Side-chain replacements in a minibinder against MraZ

The target is the transcriptional regulator MraZ from Rhodospirillales. Its site is largely helical, with a hydrophobic centre bordered by charged side chains and adjoining loops. The binder is a 63-residue minibinder that meets this surface with two helices.

Target sequence: MLALFTSTYTNKVDKKGRVSVPAPFRTLAAAQGFQGIYVYPSLDFPAIDGAGLTYFERLAAAVDDLAPFSAEREAFSTAIFGASHQLAFDPEGRISLPEGLMAHAGITESLVFVGLGQQFRIWEPAAFAQMNAQAAQITRESRGRLNWPGRGANGGGAA

Starting binder: MSLISQNPELKANYKAFIRAFRKLIAYFERKGDPELYDVFKEKYENWLRHEREFEEEEERRRQ

Here is the predicted structure of the unmutated complex.
């Protein structure tokens, strides 16, 4: 059975940028060998991508397979590893979000943790609601075109 | 406004990112990592949408 980041949680951010990480996310991240999370500016959404150590190591190995000095490797290394933060949990299970990541995602007073399986994403709440509405529209259009995967995905919750 | 239009670094480099996503997908397929294959396939598809949105914005701007 795969251990996955699931569900959606809304939490408040204090004035110092600290926020409680949901307990199920903390448990899964800690099981990967680090009492904390790795976060970086999402490459595909105006949000923050987050993961545990094992996922981050697998990503690093994949980036290392890119040709040395290629534009692809440089772009990914800068955008992911150069911009990533290793955020340890404090004793109450909180992390401190860097100001640059909060600005990237437009986060001020609250945020939403969204489980995505192998990783999770952190959104500003209104941006998440807007993206969720757009994703639901795209999903309906895709279903109307046939070609469902052989697995029978249960609504493939895009978000 | 597209994600690409809002970020000067992405605007300068988005084709390199799209190429990188394709190569990472191939890597995960070769390594037999279906979980990260699926993650990066979804990111790639999202980026194709961002690219279409950006190019449509640029075409409208020229009109």
């Amino acid at each position: 059975m795969l251990a996955l980041f699931t569900s959606t949680y809304t939490n408040k951010v204090d004035k110092k940028g600290r926020v409680s990480v949901p307990a199920p996310f903390r448990t899964l991240a800690a099981a990967q060998g680090f009492q904390g999370i790795y976060v970086y500016p999402s490459l595909d959404f105006p949000a923050i991508d987050g993961a545990g150590l094992t996922y981050f190591e697998r990503l690093a190995a994949a980036v290392d397979d890119l040709a040395p000095f290629s534009a692809e490797r440089e772009a990914f290394s800068t955008a992911i590893f150069g911009a990533s933060h290793q955020l340890a949990f404090d004793p109450e299970g909180r992390i401190s979000l860097p100001e640059g990541l909060m600005a990237h995602a437009g986060i001020t007073e609250s945020l939403v943790f969204v489980g995505l399986g192998q990783q999770f994403r952190i959104w500003e709440p209104a941006a998440f609601a807007q993206m969720n509405a757009q994703a639901a529209q795209i999903t309906r259009e895709s279903r109307g075109r046939l070609n469902w995967p052989g697995r029978g995905a249960n609504g493939g919750g895009a978000a | 406004m597209s994600l690409i239009s809002q970020n000067p670094e992405l605007k300068a480099n988005y084709k390199a990112f799209i190429r990188a996503f394709r190569k990472l997908i191939a890597y995960f397929e070769r390594k037999g990592d279906p979980e990260l294959y699926d993650v990066f396939k979804e990111k790639y598809e999202n980026w194709l949408r961002h690219e279409r949105e950006f190019e449509e914005e640029e075409e409208r701007r020229r009109q």

All structures and binding outcomes here come from computation, and none has been measured. Each mutant is compared with the template, meaning the best design up to that point.

1. E35A is predicted to be a neutral change. Glu35, on binder helix 2, forms a salt bridge with target Arg58 and lies against target Gln118. Alanine keeps the Gln118 contact but gives up the bridge, which suggests that this ion pair contributes little. The template keeps Glu35.

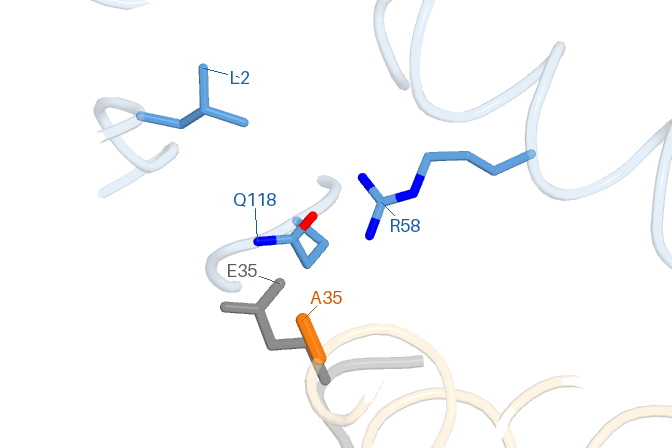
E35A beside target Leu2, Arg58 and Gln118, with the old side chain gray, the new one orange and target residues blue. Dashes in these pictures mark polar contacts in a single prediction; the description keeps to bonds found in a majority of the models.

2. With A20G, the modelled interaction with the target is favoured. Ala20, on binder helix 1, rests against target Glu72 and Phe76, whereas glycine only grazes them and target Leu66. Binder Arg19 also stops packing against Glu72. Glycine usually costs helix stability, and the reduced contacts do not explain the gain. Gly20 enters the template.

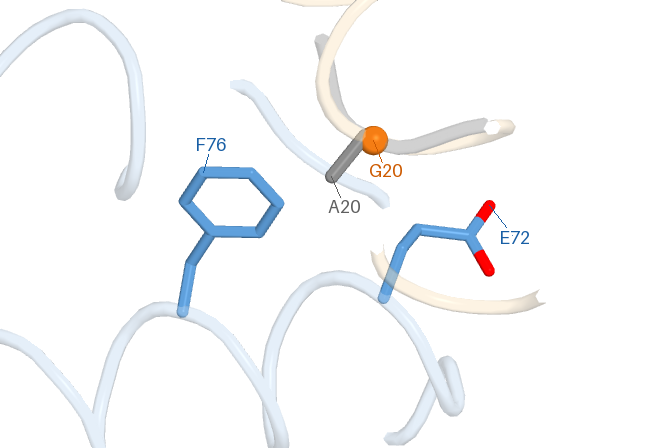
A20G with target Glu72 and Phe76.

3. The F17Y mutant's predicted binding parallels the template's. Phe17, on binder helix 1, sits among target Leu43, Ala75, Phe76 and Ala79. Tyrosine retains Ala75 and Phe76 but loses the others, so the remaining ring packing may be enough in this background. Phe17 stays.

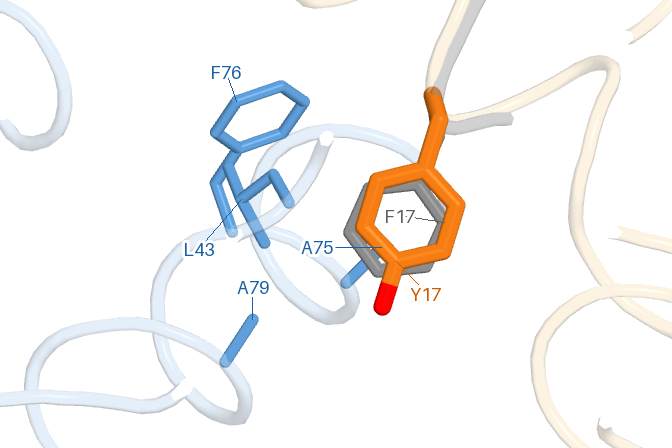
F17Y with target Leu43, Ala75, Phe76 and Ala79.

4. Carrying W47E, the binder is expected to attach less firmly. Trp47, on binder helix 2, lies against target Leu43 and Asp44 and hydrogen-bonds to the Leu43 backbone. Glutamate gives up those contacts and brings a negative charge close to Asp44. Binder Phe21 also loses target Leu43, while binder Lys43 and Asn46 lose hydrogen bonds to target Gln119 and Asp44, respectively. Repulsion plausibly unsettles this region, and the replacement is dropped.

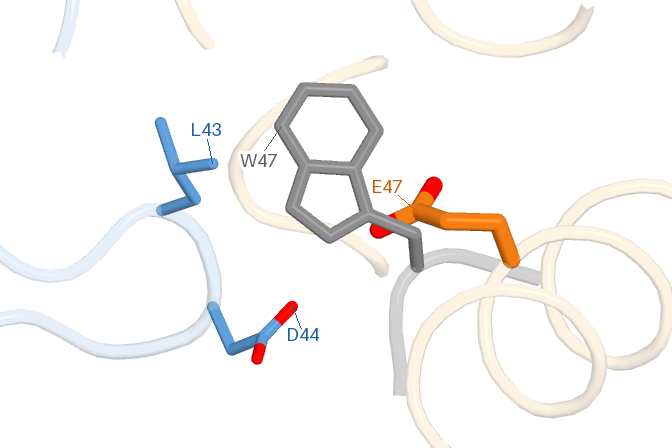
W47E with target Leu43 and Asp44.

5. E9L is predicted to give a better binder. Glu9, on binder helix 1, scarcely reaches target Thr78, while leucine settles against both Thr78 and Ala79. Binder Asn13 gains contact with target Ala75, although binder Trp47 loses its hydrogen bond to the target backbone. The methyl groups of threonine and alanine probably suit a hydrophobic neighbour better than a carboxylate. Leu9 is carried forward.

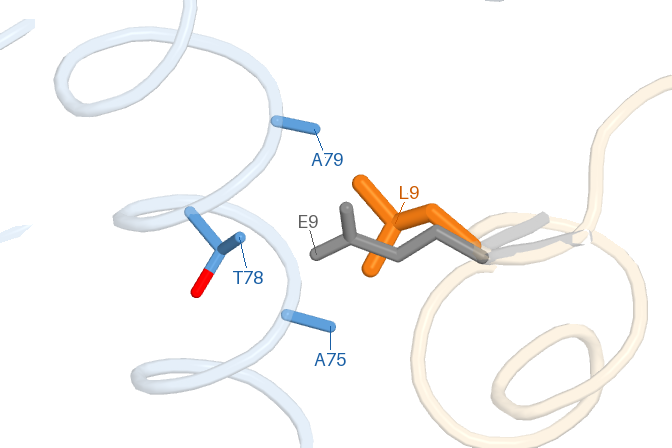
E9L with target Ala75, Thr78 and Ala79.

6. With F17Y, now alongside binder Leu9, the computed interaction is disfavoured. Tyrosine hydrogen-bonds to the backbone of target Ala75 but loses the contact phenylalanine makes with target Leu43. Binder Leu9 and Asn13 also part from target Ala79 and Ala75, respectively. The same replacement is neutral before E9L, so it may be disturbing the packing that comes with Leu9. The template keeps Phe17.

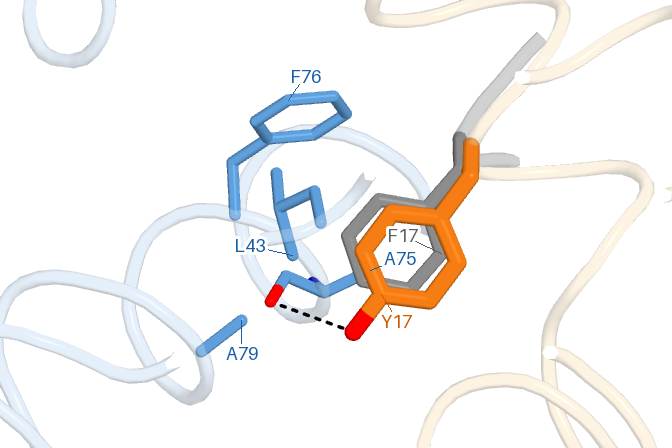
F17Y in the Leu9 binder, with target Leu43, Ala75, Phe76 and Ala79.

7. The D33R mutant's modelled binding matches the template's. Asp33, in the loop between the binder's helices, forms a salt bridge with target Arg58. Arginine puts a like charge there but also packs against Arg58. Either the packing offsets the repulsion or the bridge is worth little. Asp33 remains.

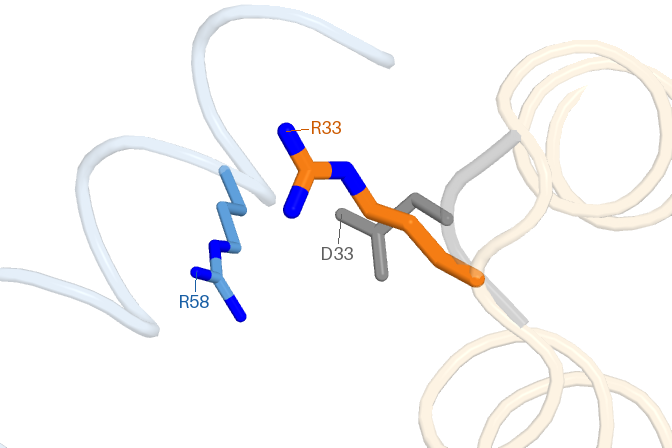
D33R with target Arg58.

8. Carrying W47L, the binder is predicted to hold the target more firmly. In this template binder Trp47 touches target Leu43 without a hydrogen bond. Leucine makes only glancing contact, but binder Leu10 now packs against Leu43. A smaller, uncharged side chain may let the neighbouring residues settle without the repulsion that glutamate brings. Leu47 joins the template.

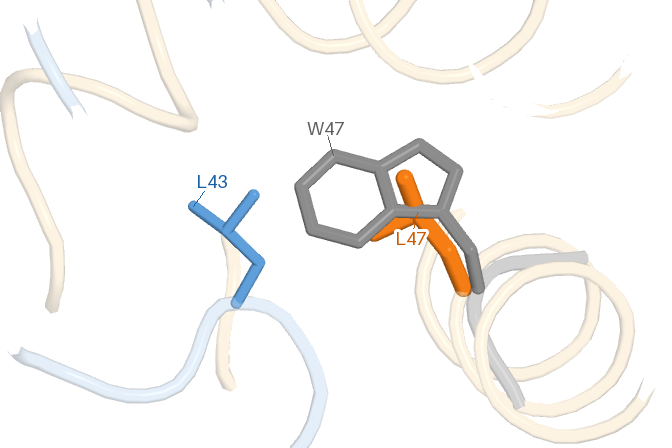
W47L with target Leu43.

9. F28Y is predicted to give a worse binder. Either ring, projecting from binder helix 1, contacts target Ala62, and tyrosine adds a hydrogen bond to target Asp65. Binder Phe40 gains contact with Ala62, but binder Tyr27 loses target Ala61 and Ala62, and binder Lys23 loses target Leu66. The new bond apparently fails to repay the lost packing, and Phe28 is retained.

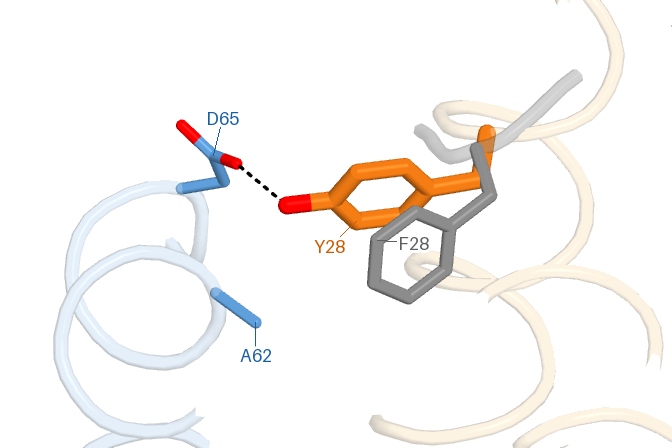
F28Y with target Ala62 and Asp65, the old binder superposed on the new pose.

10. With L24Y, the modelled interaction is strongly disfavoured. Leu24, on binder helix 1, nestles among target Ala62, Leu66 and Phe76. Tyrosine keeps these, reaches target Val63 and hydrogen-bonds to its backbone. Elsewhere, binder Lys23 and Leu36 lose packing with target Glu72 and Gln118, respectively, and binder Lys43 loses its bond to target Gln119. Fitting a hydroxyl into this hydrophobic patch may strain the wider interface. Leu24 stays.

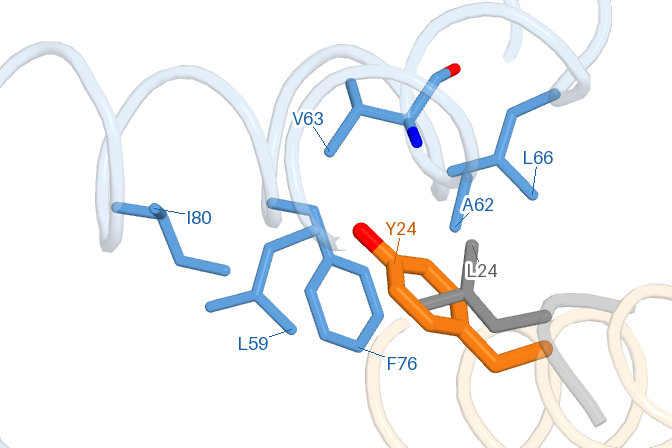
L24Y with target Leu59, Ala62, Val63, Leu66, Phe76 and Ile80.

11. The L9M mutant's computed binding is on a par with the template's. Methionine keeps leucine's contact with target Ala79 and loses Thr78, while binder Leu24 picks up target Val63. Either hydrophobic side chain seems to serve here, and the template keeps Leu9.

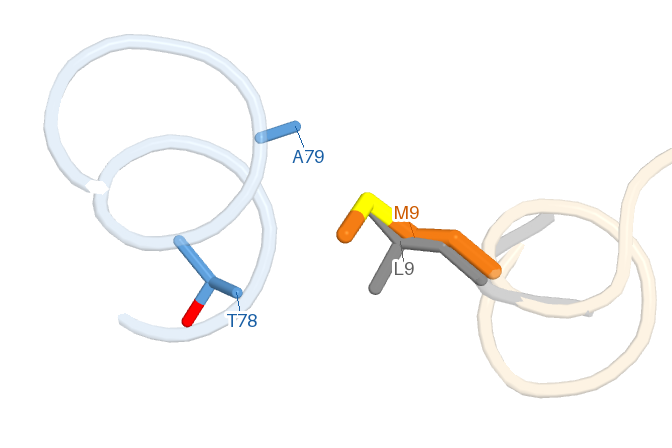
L9M with target Thr78 and Ala79.

12. Carrying N13F, the binder is expected to attach more weakly. Asn13, on binder helix 1, lies against target Ala75, and phenylalanine finds no further partner despite its bulk. The contacts alone do not account for the decline. The replacement is set aside.

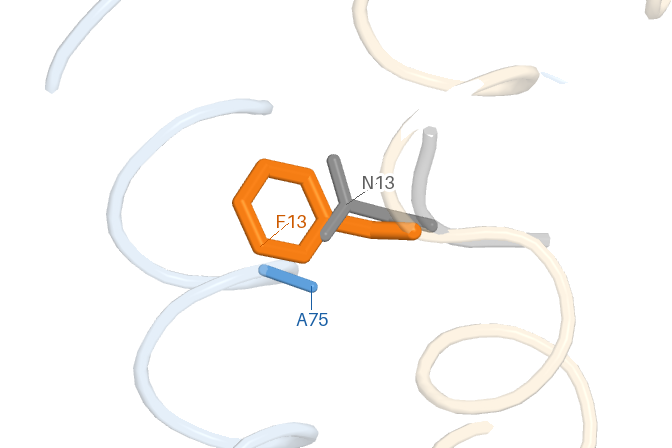
N13F with target Ala75.

13. L3F is probably neutral, according to the prediction. Leu3, in the binder's N-terminal loop, rests on target Asp44, Phe45 and Pro46, and phenylalanine extends this to target Leu43. Binder Leu24 gains target Val63, while binder Asn13 loses target Ala75. These shifts may cancel, and Leu3 remains.

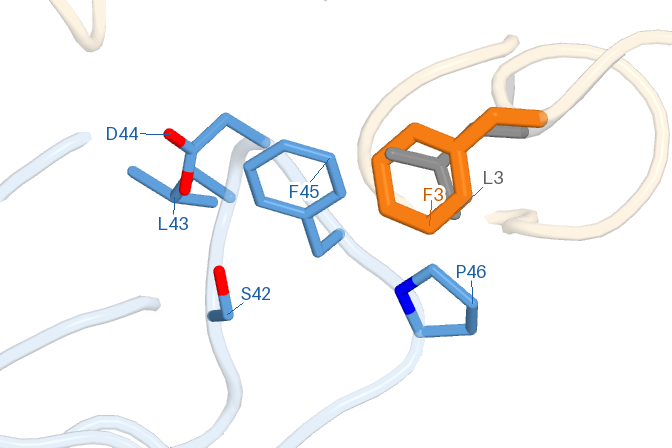
L3F with target Ser42, Leu43, Asp44, Phe45 and Pro46.

14. With L24F, the predicted interaction is essentially unaffected. Phenylalanine keeps leucine's partners and, like tyrosine, adds target Val63. Binder Arg19 takes over from Lys23 in packing against target Glu72, and binder Phe28 reaches target Arg58. Since a ring is tolerated, the hydroxyl is the likely cause of the large L24Y penalty. The template keeps Leu24.

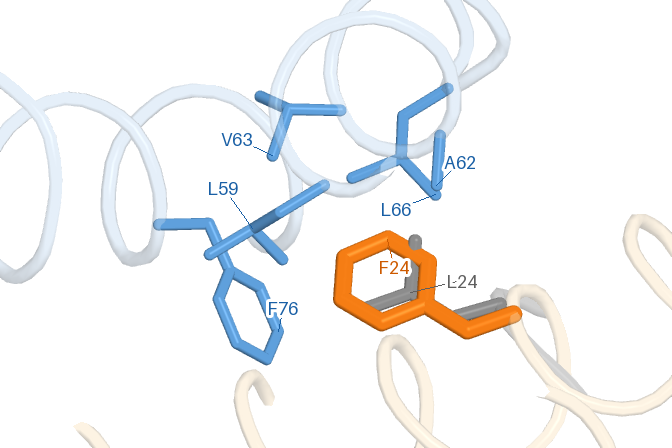
L24F with target Leu59, Ala62, Val63, Leu66 and Phe76.

15. The G20V mutant's modelled binding parallels the template's. Valine packs against target Leu66, Glu72 and Phe76, which glycine only brushes. Binder Ala16 shifts from target Ala71 to Glu72 and binder Phe28 gains target Arg58, but binder Asn13 and Lys23 lose packing with target Ala75 and Glu72, respectively. With valine matching glycine, the earlier gain over alanine is hard to attribute to small size alone. Gly20 stays.

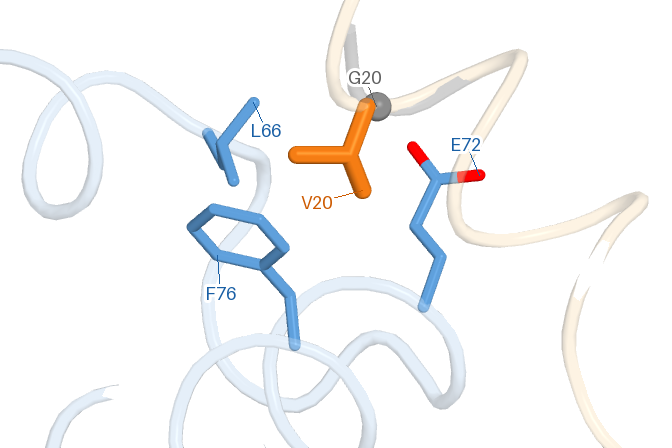
G20V with target Leu66, Glu72 and Phe76.

16. Carrying F40I, the binder is expected to attach about as firmly as the template. Phe40, on binder helix 2, contacts target Tyr55 and Leu59, while isoleucine hardly reaches Leu59. Binder Phe28 gains target Arg58, and binder Leu36 loses target Gln118. The ring's packing seems dispensable, though Phe40 is retained.

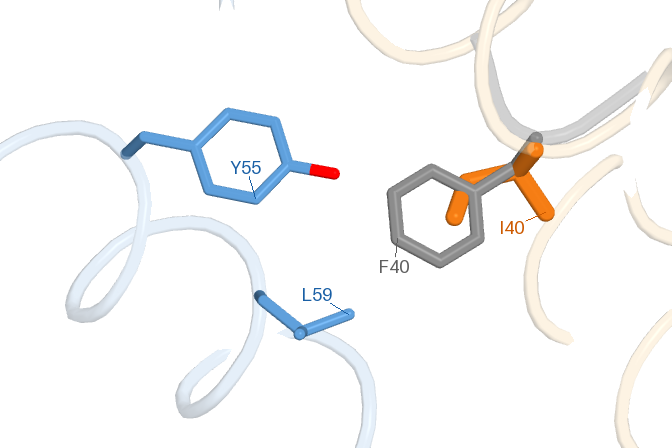
F40I with target Tyr55 and Leu59.

17. E35H is computed to be a neutral change. In this template binder Glu35 touches and hydrogen-bonds to target Gln118. Histidine bonds instead to target Tyr55 and Gln119, lying against Tyr55 and Gln118. Binder Leu36 trades Gln118 for target Leu59, binder Lys43 loses its bond to Gln119, and binder Asn46 loses target Phe45. This looks like an even exchange, and Glu35 remains.

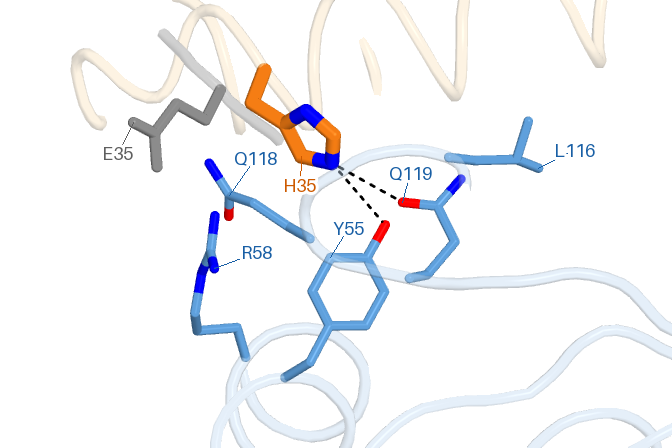
E35H with target Tyr55, Arg58, Leu116, Gln118 and Gln119.

18. With D33E, the modelled interaction is about the same. The longer acid preserves the salt bridge to target Arg58, while binder Leu36 loses contact with target Gln118. As with D33R, this loop position appears permissive. The template keeps Asp33.

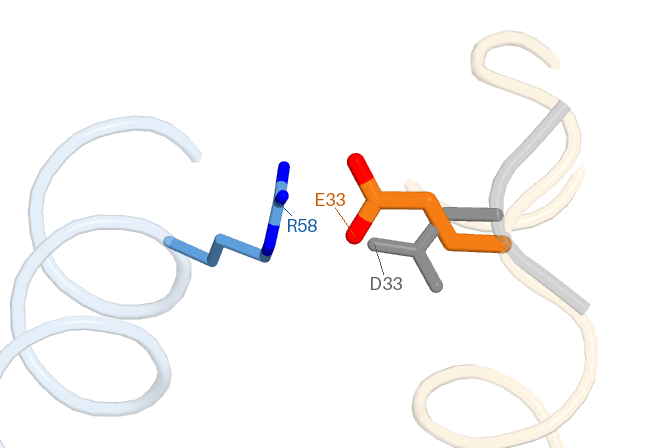
D33E with target Arg58.

The best design of the series carries E9L, A20G and W47L. It is predicted to bind far better than the starting binder, and its interface is modelled with confidence.

Final binder: MSLISQNPLLKANYKAFIRGFRKLIAYFERKGDPELYDVFKEKYENLLRHEREFEEEEERRRQ

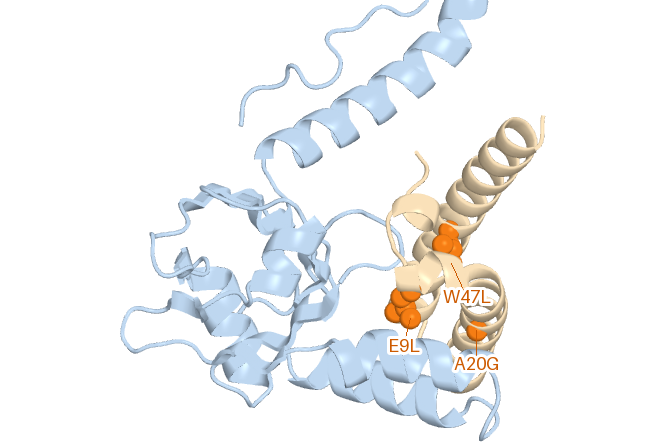
The final complex, with the target pale blue, the binder pale orange and the side chains that differ from the start as orange spheres.

The predictions favour a hydrophobic face on binder helix 1: leucine or methionine at 9 beside target Ala79, phenylalanine at 17 against target Leu43 and Phe76, leucine or phenylalanine at 24 among target Ala62, Leu66 and Phe76, and phenylalanine at 28 against target Ala62. At binder position 20, glycine ranks above alanine, and valine matches glycine in a later template. At binder position 47, near target Leu43 and Asp44, they prefer leucine to tryptophan.

Around this core, the final model pairs binder Arg19 and Lys23 with target Glu72, binder Arg30 with target Asp65, and binder Lys43 with target Asp44 and Asp49, though no mutant tests these bridges directly. Binder positions 3, 33, 35 and 40 tolerate the replacements tried. The predictions argue against glutamate at binder position 47, phenylalanine at 13, and tyrosine at 28, at 17 once Leu9 is present, and above all at 24. Each of those tyrosines gains a hydrogen bond while packing is lost elsewhere, so the models appear to value an intact nonpolar fit above an added polar contact.